Researcher: The target is a Staphylococcus protein of the staphylococcal accessory regulator family: MKLEEALIVSNEVRKAIKRKSKLSAFDYYVWSELISIYIEQDSVIYIKSFVEGISQKTKIDKMKVVTSLKKLDYIGFIHKHKSDIDERKVYLSVDKKQYELFKDLSQSVTEQLKKLH

The starting nanobody, numbered sequentially, is: QVQLQESGGGLVQAGGSLRLSCAASGTDISPRAVGWYRQAPGKEREFVAAINGLDRTKYADSVKGRFTISRDNAKNTVYLQMNSLKPEDTAVYYCAVLLGLSGGEGDVEYWGQGTQVTVSS

The predicted pose of the binder on its target:
Amino acid sequence: MKLEEALIVSNEVRKAIKRKSKLSAFDYYVWSELISIYIEQDSVIYIKSFVEGISQKTKIDKMKVVTSLKKLDYIGFIHKHKSDIDERKVYLSVDKKQYELFKDLSQSVTEQLKKLH
Amino acid sequence: QVQLQESGGGLVQAGGSLRLSCAASGTDISPRAVGWYRQAPGKEREFVAAINGLDRTKYADSVKGRFTISRDNAKNTVYLQMNSLKPEDTAVYYCAVLLGLSGGEGDVEYWGQGTQVTVSS
């Protein structure tokens, strides 16, 4: 794919995500990564480990990942839980309603991108 | 206060079936992992089954294919359907709220009171 085509596609993807979900592309990425890990992993997902992993992969500051998770929790797209076993730890989860919402929004974004091409 | 109340235990002949229920109060189990552990006399408590908020399940090898965990979020309740019961399934069964599906007791946030299941030969 040529650079000009990649830039056009990238901008169209960003606009479709914002239109359908009201999320920035980064917020959507954080959401999708949490979903992907949660459906595969047996062990608890602690916020500190997840934030470290995203920050290392993207080279984006940890605080921006934390802010994204706070937003996702506030709008009801994920759950943040304070651990009763260790009050200093916060863990993350996704319920069935939230997973189905993610799938529906992802499909809606995909369909919008098809219409523009 | 989170409380977990098990029911459905009892005496059953080998090969029979029982369905355990665990009603939760003081927390919404919809976004949480919930599961079952059991403790036979003179033995350590062991993992049986768990289900998370996406309905992904995990089973101990000893019960796989015979037991089915499920949940009803509207009733804030988790179930354990136990089929093809064996005398070695005799134990006190405990409901638990979990951090995840790893099966270790270190992941247990809250324990239920327990219900006795006795399988006679």

Modeller: All structures and binding effects here are computed, not measured, and reflect how a structure prediction model judges the interface.

Researcher: In the binder's CDR2, Gly53 makes a backbone-to-backbone hydrogen bond with target Lys96. What does G53K do?

Modeller: Predicted affinity falls sharply, so the starting design remains the baseline. The model finds no reliable way to place this mutant on the target. A long, charged side chain probably cannot fit where the backbones come so close.

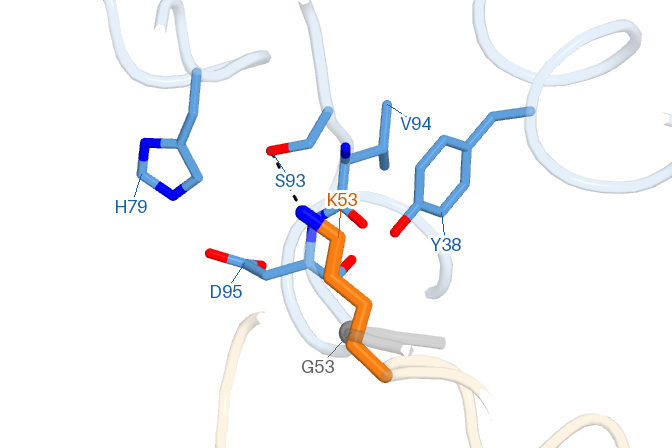
G53K near target Tyr38, Val94 and Asp95, with the old side chain gray, the new one orange and target residues blue. Here and below, any dashes link polar atoms that lie close in one sampled model; some don't hold up in repeat predictions, and the text doesn't count them.

Researcher: Pro31 in CDR1 rests against target His79 and His81, and its backbone hydrogen-bonds to Ser93. What about P31Q?

Modeller: This mutant is superior by the score and becomes the baseline. Gln31 keeps the His79 contact and the Ser93 bond but leaves His81. The contacts don't explain the gain, though a flexible polar residue may suit this polar strand surface.

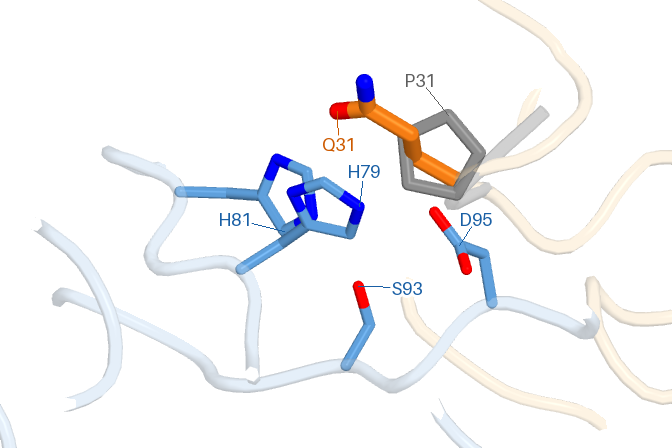
P31Q with target His79, His81 and Ser93.

Researcher: And Q31H, replacing the glutamine that touches His79 and bonds to Ser93?

Modeller: The calculation disfavors it, and Gln31 stays. His31 retains those contacts and adds His81 and Asp95, so touching more of the target is not enough. Its rigid ring may fit less comfortably beside the target's histidines.

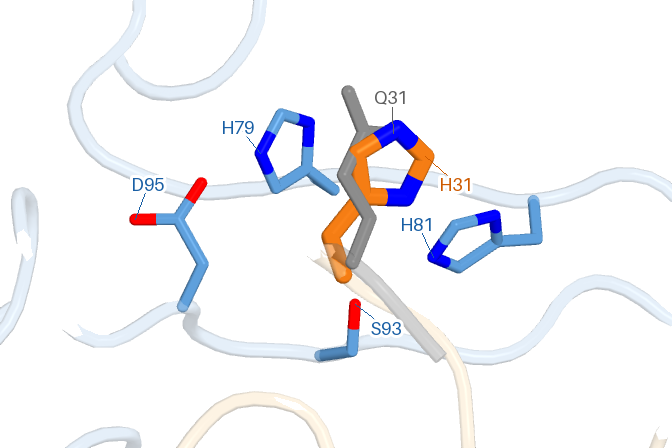
Q31H with target His79, His81, Ser93 and Asp95.

Researcher: Next door, binder Arg32 hydrogen-bonds to target Tyr91. How does R32L fare?

Modeller: It is less likely to bind, by the model. Leu32 leans on His81 but cannot bond to Tyr91, and binder Leu54 slips away from target Ile39 and Val94. Losing the charged, hydrogen-bonding tip is a plausible cause.

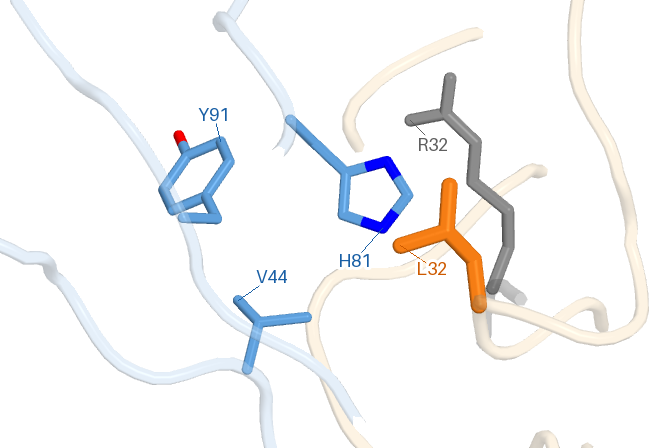
R32L with target Val44, His81 and Tyr91.

Researcher: In CDR3, Ser102 pairs its backbone with that of target Asp42. What happens with S102R?

Modeller: The mutant is far inferior by the score. Despite the nearby acid, Arg102 finds no lasting partner, and binder Arg32 loses its bond to Tyr91. The bulky side chain seems to disturb how the loop sits.

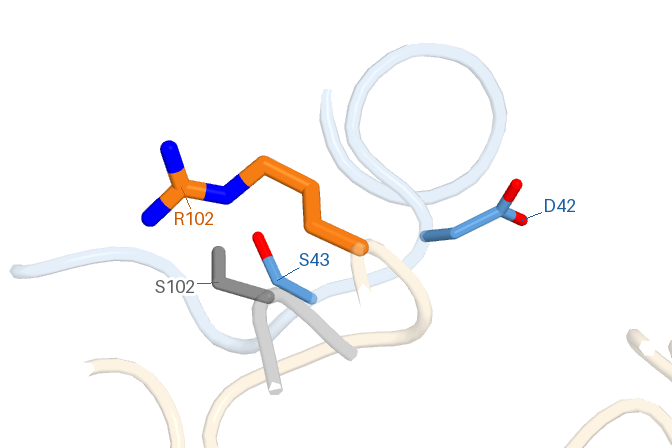
S102R with target Asp42 and Ser43.

Researcher: Back at Arg32 and its bond to Tyr91, what does R32Q give?

Modeller: Predicted affinity falls, so arginine stays. Gln32 still bonds to Tyr91 and also touches His81, while binder Glu109 trades its bonds to Tyr91 and Asp84 for one to Ser83. A hydrogen bond from position 32 appears insufficient, and the positive charge may matter.

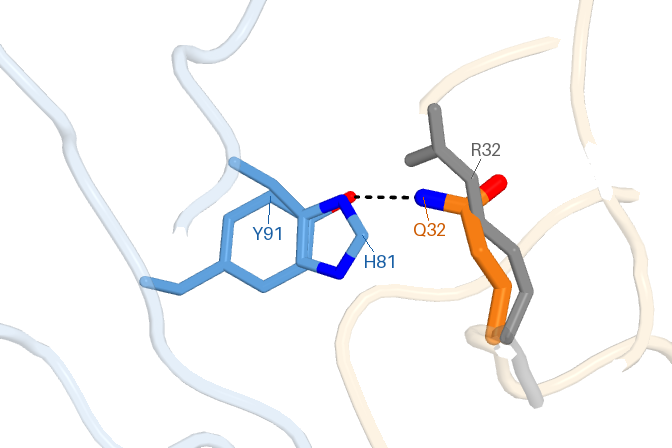
R32Q with target His81 and Tyr91.

Researcher: Leu101 in CDR3 lies against target Asp42, with a hydrogen bond between their backbones. What about L101I?

Modeller: The score is essentially unchanged, and leucine is kept. Ile101 makes the same contacts, and binder Ser102 settles against Asp42 and Ser43. The backbone bond is presumably indifferent to which isomer carries it.

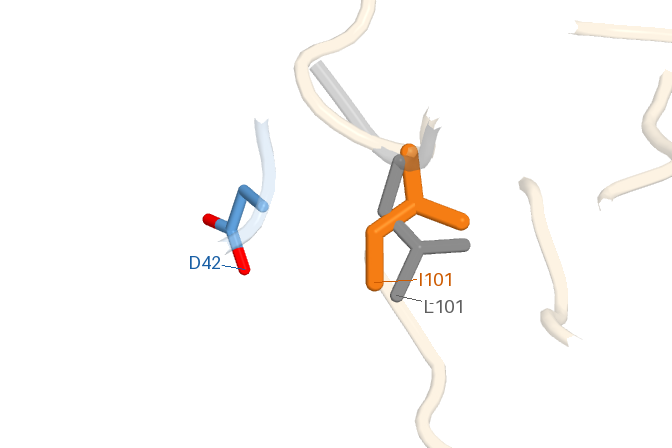
L101I with target Asp42.

Researcher: Asn52 in CDR2 only grazes target Tyr38. How does N52Q come out?

Modeller: It is strongly disfavored by the calculation. Gln52 makes fuller contact with Tyr38, which doesn't account for such a drop. Perhaps the extra methylene crowds the site or alters the loop's shape.

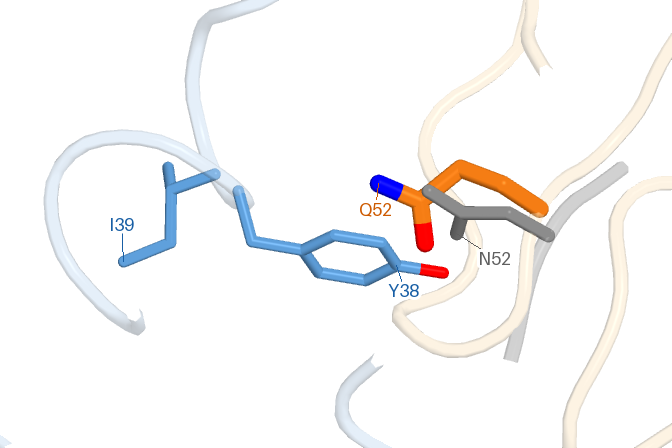
N52Q with target Tyr38 and Ile39.

Researcher: Returning to Gly53 and its backbone bond to Lys96, what does G53S do?

Modeller: Predicted affinity rises, and this mutant is the new baseline. In place of the Lys96 bond, Ser53 hydrogen-bonds to Tyr38 and the backbone of Val94. Binder Gln31 gains a bond to His79, though Leu54 loses Ile39 and Val94. Serine is probably small enough for a space that excludes lysine, while offering a useful hydroxyl.

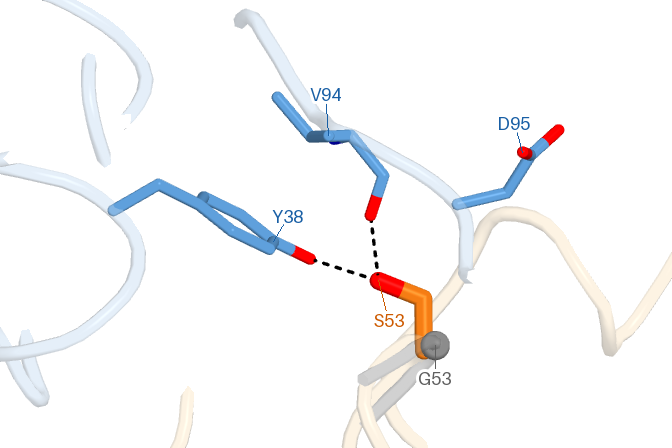
G53S with target Tyr38, Val94 and Asp95.

Researcher: Glu109 in CDR3 touches target Asp84, Ile85 and Tyr91. It bonds to Tyr91 and the Asp84 backbone, but sits near that residue's negative charge. What about E109Y?

Modeller: It is inferior by the score, so glutamate remains. Tyr109 touches only Ser83, and binder Tyr110 loses contact with Asp84. The glutamate's hydrogen bonds apparently outweigh any repulsion.

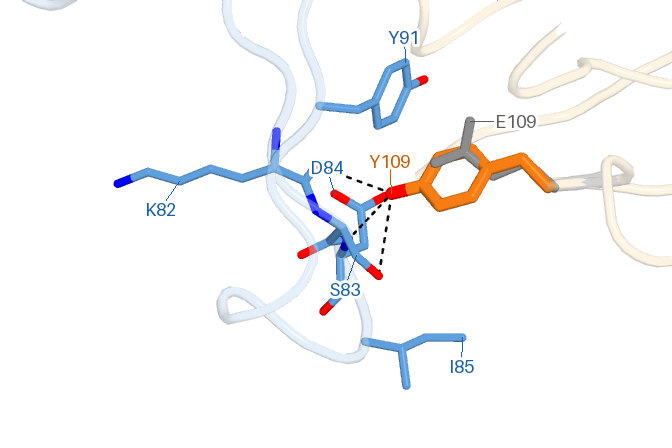
E109Y with target Ser83, Asp84, Ile85 and Tyr91.

Researcher: Arg32 still bonds to target Tyr91. What is the call on R32K?

Modeller: The mutant is more likely to bind, by the model, and takes over as the baseline. Lys32 keeps the Tyr91 bond and lies against His81. Glutamine makes those contacts too, so the advantage may come from retaining a positive charge on a slimmer tip than arginine's.

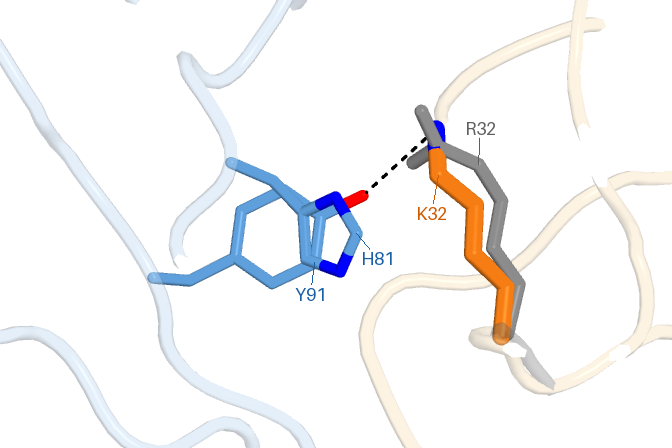
R32K with target His81 and Tyr91.

Researcher: With Lys32 now touching His81 and bonding to Tyr91, how does K32Y compare?

Modeller: Predicted affinity drops steeply, and lysine stays. Tyr32 touches and hydrogen-bonds to His81 but gives up Tyr91. Binder Gln31 loses its His79 bond, and Leu54 and Asp55 no longer rest on target Lys96. A bulky, neutral ring seems to shift the wider interface.

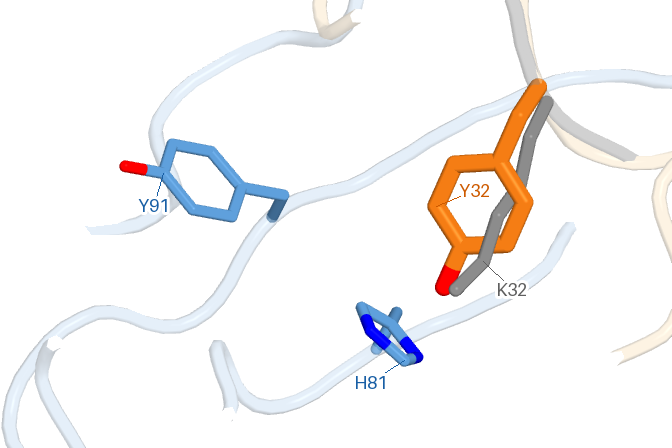
K32Y with target His81 and Tyr91.

Researcher: Tyr110 in CDR3 sits against target Asp84. What does Y110R bring?

Modeller: The calculation has no real preference, so tyrosine is retained. Arg110 forms a salt bridge with Asp84, while binder Leu99 loses contact with Ile85. These may cancel out, or the bridge may be worth little in competition with water.

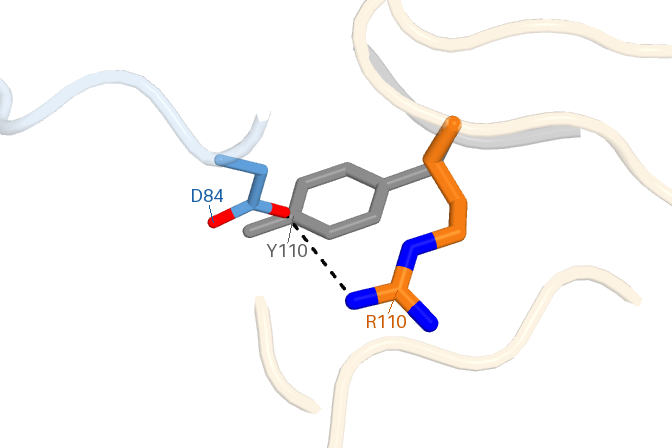
Y110R with target Asp84.

Researcher: Ser53 bonds to Tyr38 and the Val94 backbone. What happens with S53Y?

Modeller: It is much less likely to bind, by the model, and serine stays. As with lysine here, no trustworthy arrangement of the complex emerges. Tyrosine has a hydroxyl too, but its ring is probably too large for the space.

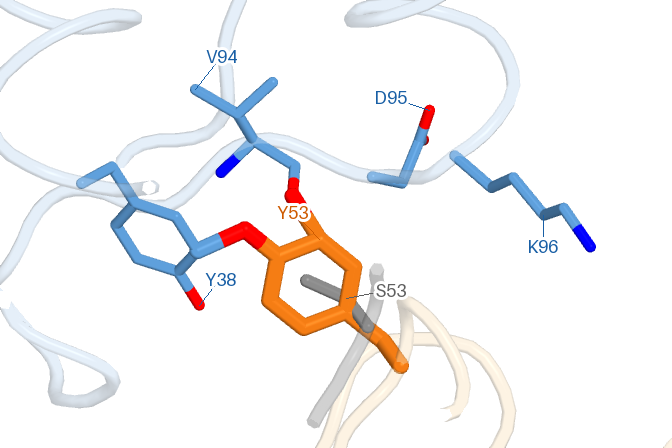
S53Y with target Tyr38, Val94, Asp95 and Lys96.

Researcher: Leu101 still has its side-chain contact and backbone bond with Asp42. How does L101I fare on this baseline?

Modeller: Predicted affinity again holds level, and the substitution is not adopted. Ile101 preserves both contacts, and binder Ser102 picks up bonds to the backbones of Asp42 and Ser43. Either isomer appears to serve.

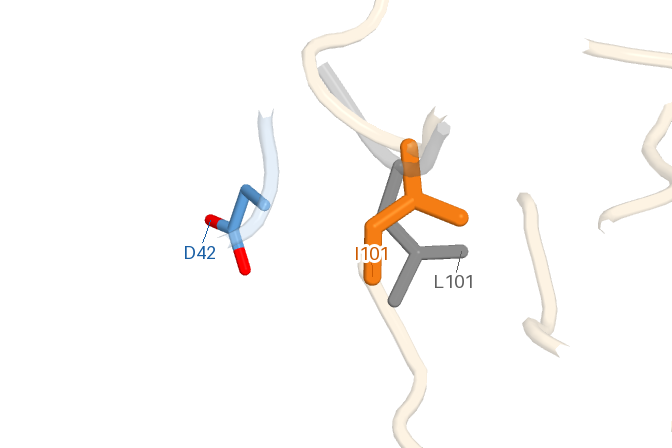
L101I on the updated baseline, with target Asp42.

Researcher: Leu54 in CDR2 nestles against target Tyr38, Asp95, Lys96 and Tyr99. What about L54I?

Modeller: It is about even by the score, so leucine remains. Ile54 keeps Tyr38 and Tyr99 and reaches Ile39, while binder Ser53 takes up contact with Asp95 and Lys96. The two tyrosines seem to accommodate either greasy side chain.

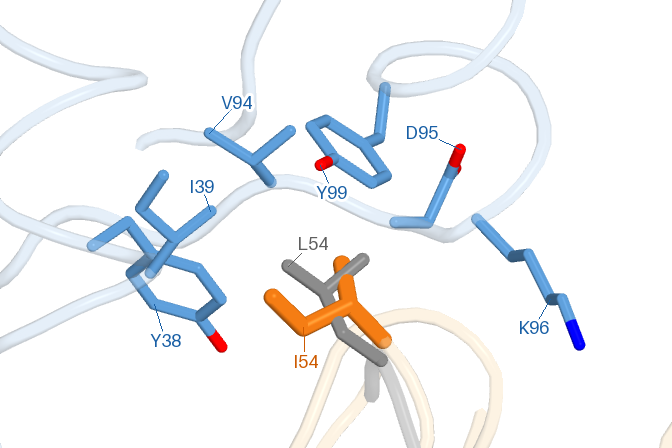
L54I with target Tyr38, Ile39, Asp95, Lys96 and Tyr99.

Researcher: Which design comes out best overall?

Modeller: The one carrying P31Q, R32K and G53S. It is far superior to the start by the score, and the model is confident in its interface. Its sequence is: QVQLQESGGGLVQAGGSLRLSCAASGTDISQKAVGWYRQAPGKEREFVAAINSLDRTKYADSVKGRFTISRDNAKNTVYLQMNSLKPEDTAVYYCAVLLGLSGGEGDVEYWGQGTQVTVSS

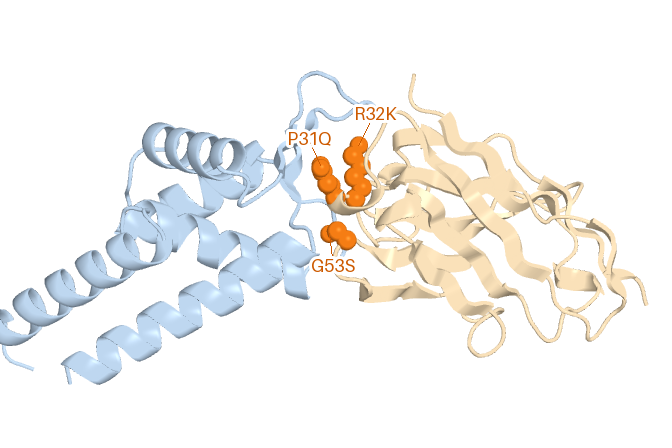
The whole final complex, with the target pale blue, the binder pale orange and side chains that differ from the start as orange spheres.

Researcher: So what does this target want from a binder?

Modeller: In CDR1, the predictions favor flexible polar side chains against the target's strands: glutamine at 31 for His79 and His81, and lysine at 32 for His81 and Tyr91. In CDR2, they favor asparagine at 52, a small hydroxyl at 53 for Tyr38 and the Val94 backbone, and leucine or isoleucine at 54 against Tyr38 and Tyr99. Binder Asp55 forms a salt bridge with target Lys96, and Arg56 and Lys58 with Asp42, though those positions are untested.

In CDR3, Leu99, also untested, covers target Val44, Ile85 and Tyr91. Position 101 offers its backbone to Asp42 with either leucine or isoleucine, Glu109 bonds to Tyr91 and the Asp84 backbone, and 110 accepts tyrosine or arginine.

The predictions argue most strongly against bulk at 53, lengthening Asn52, arginine at 102 and tyrosine at 32. They also disfavor the other neutral residues tried at 32, histidine at 31 and tyrosine at 109. Added contacts, even a salt bridge, do not by themselves raise predicted affinity.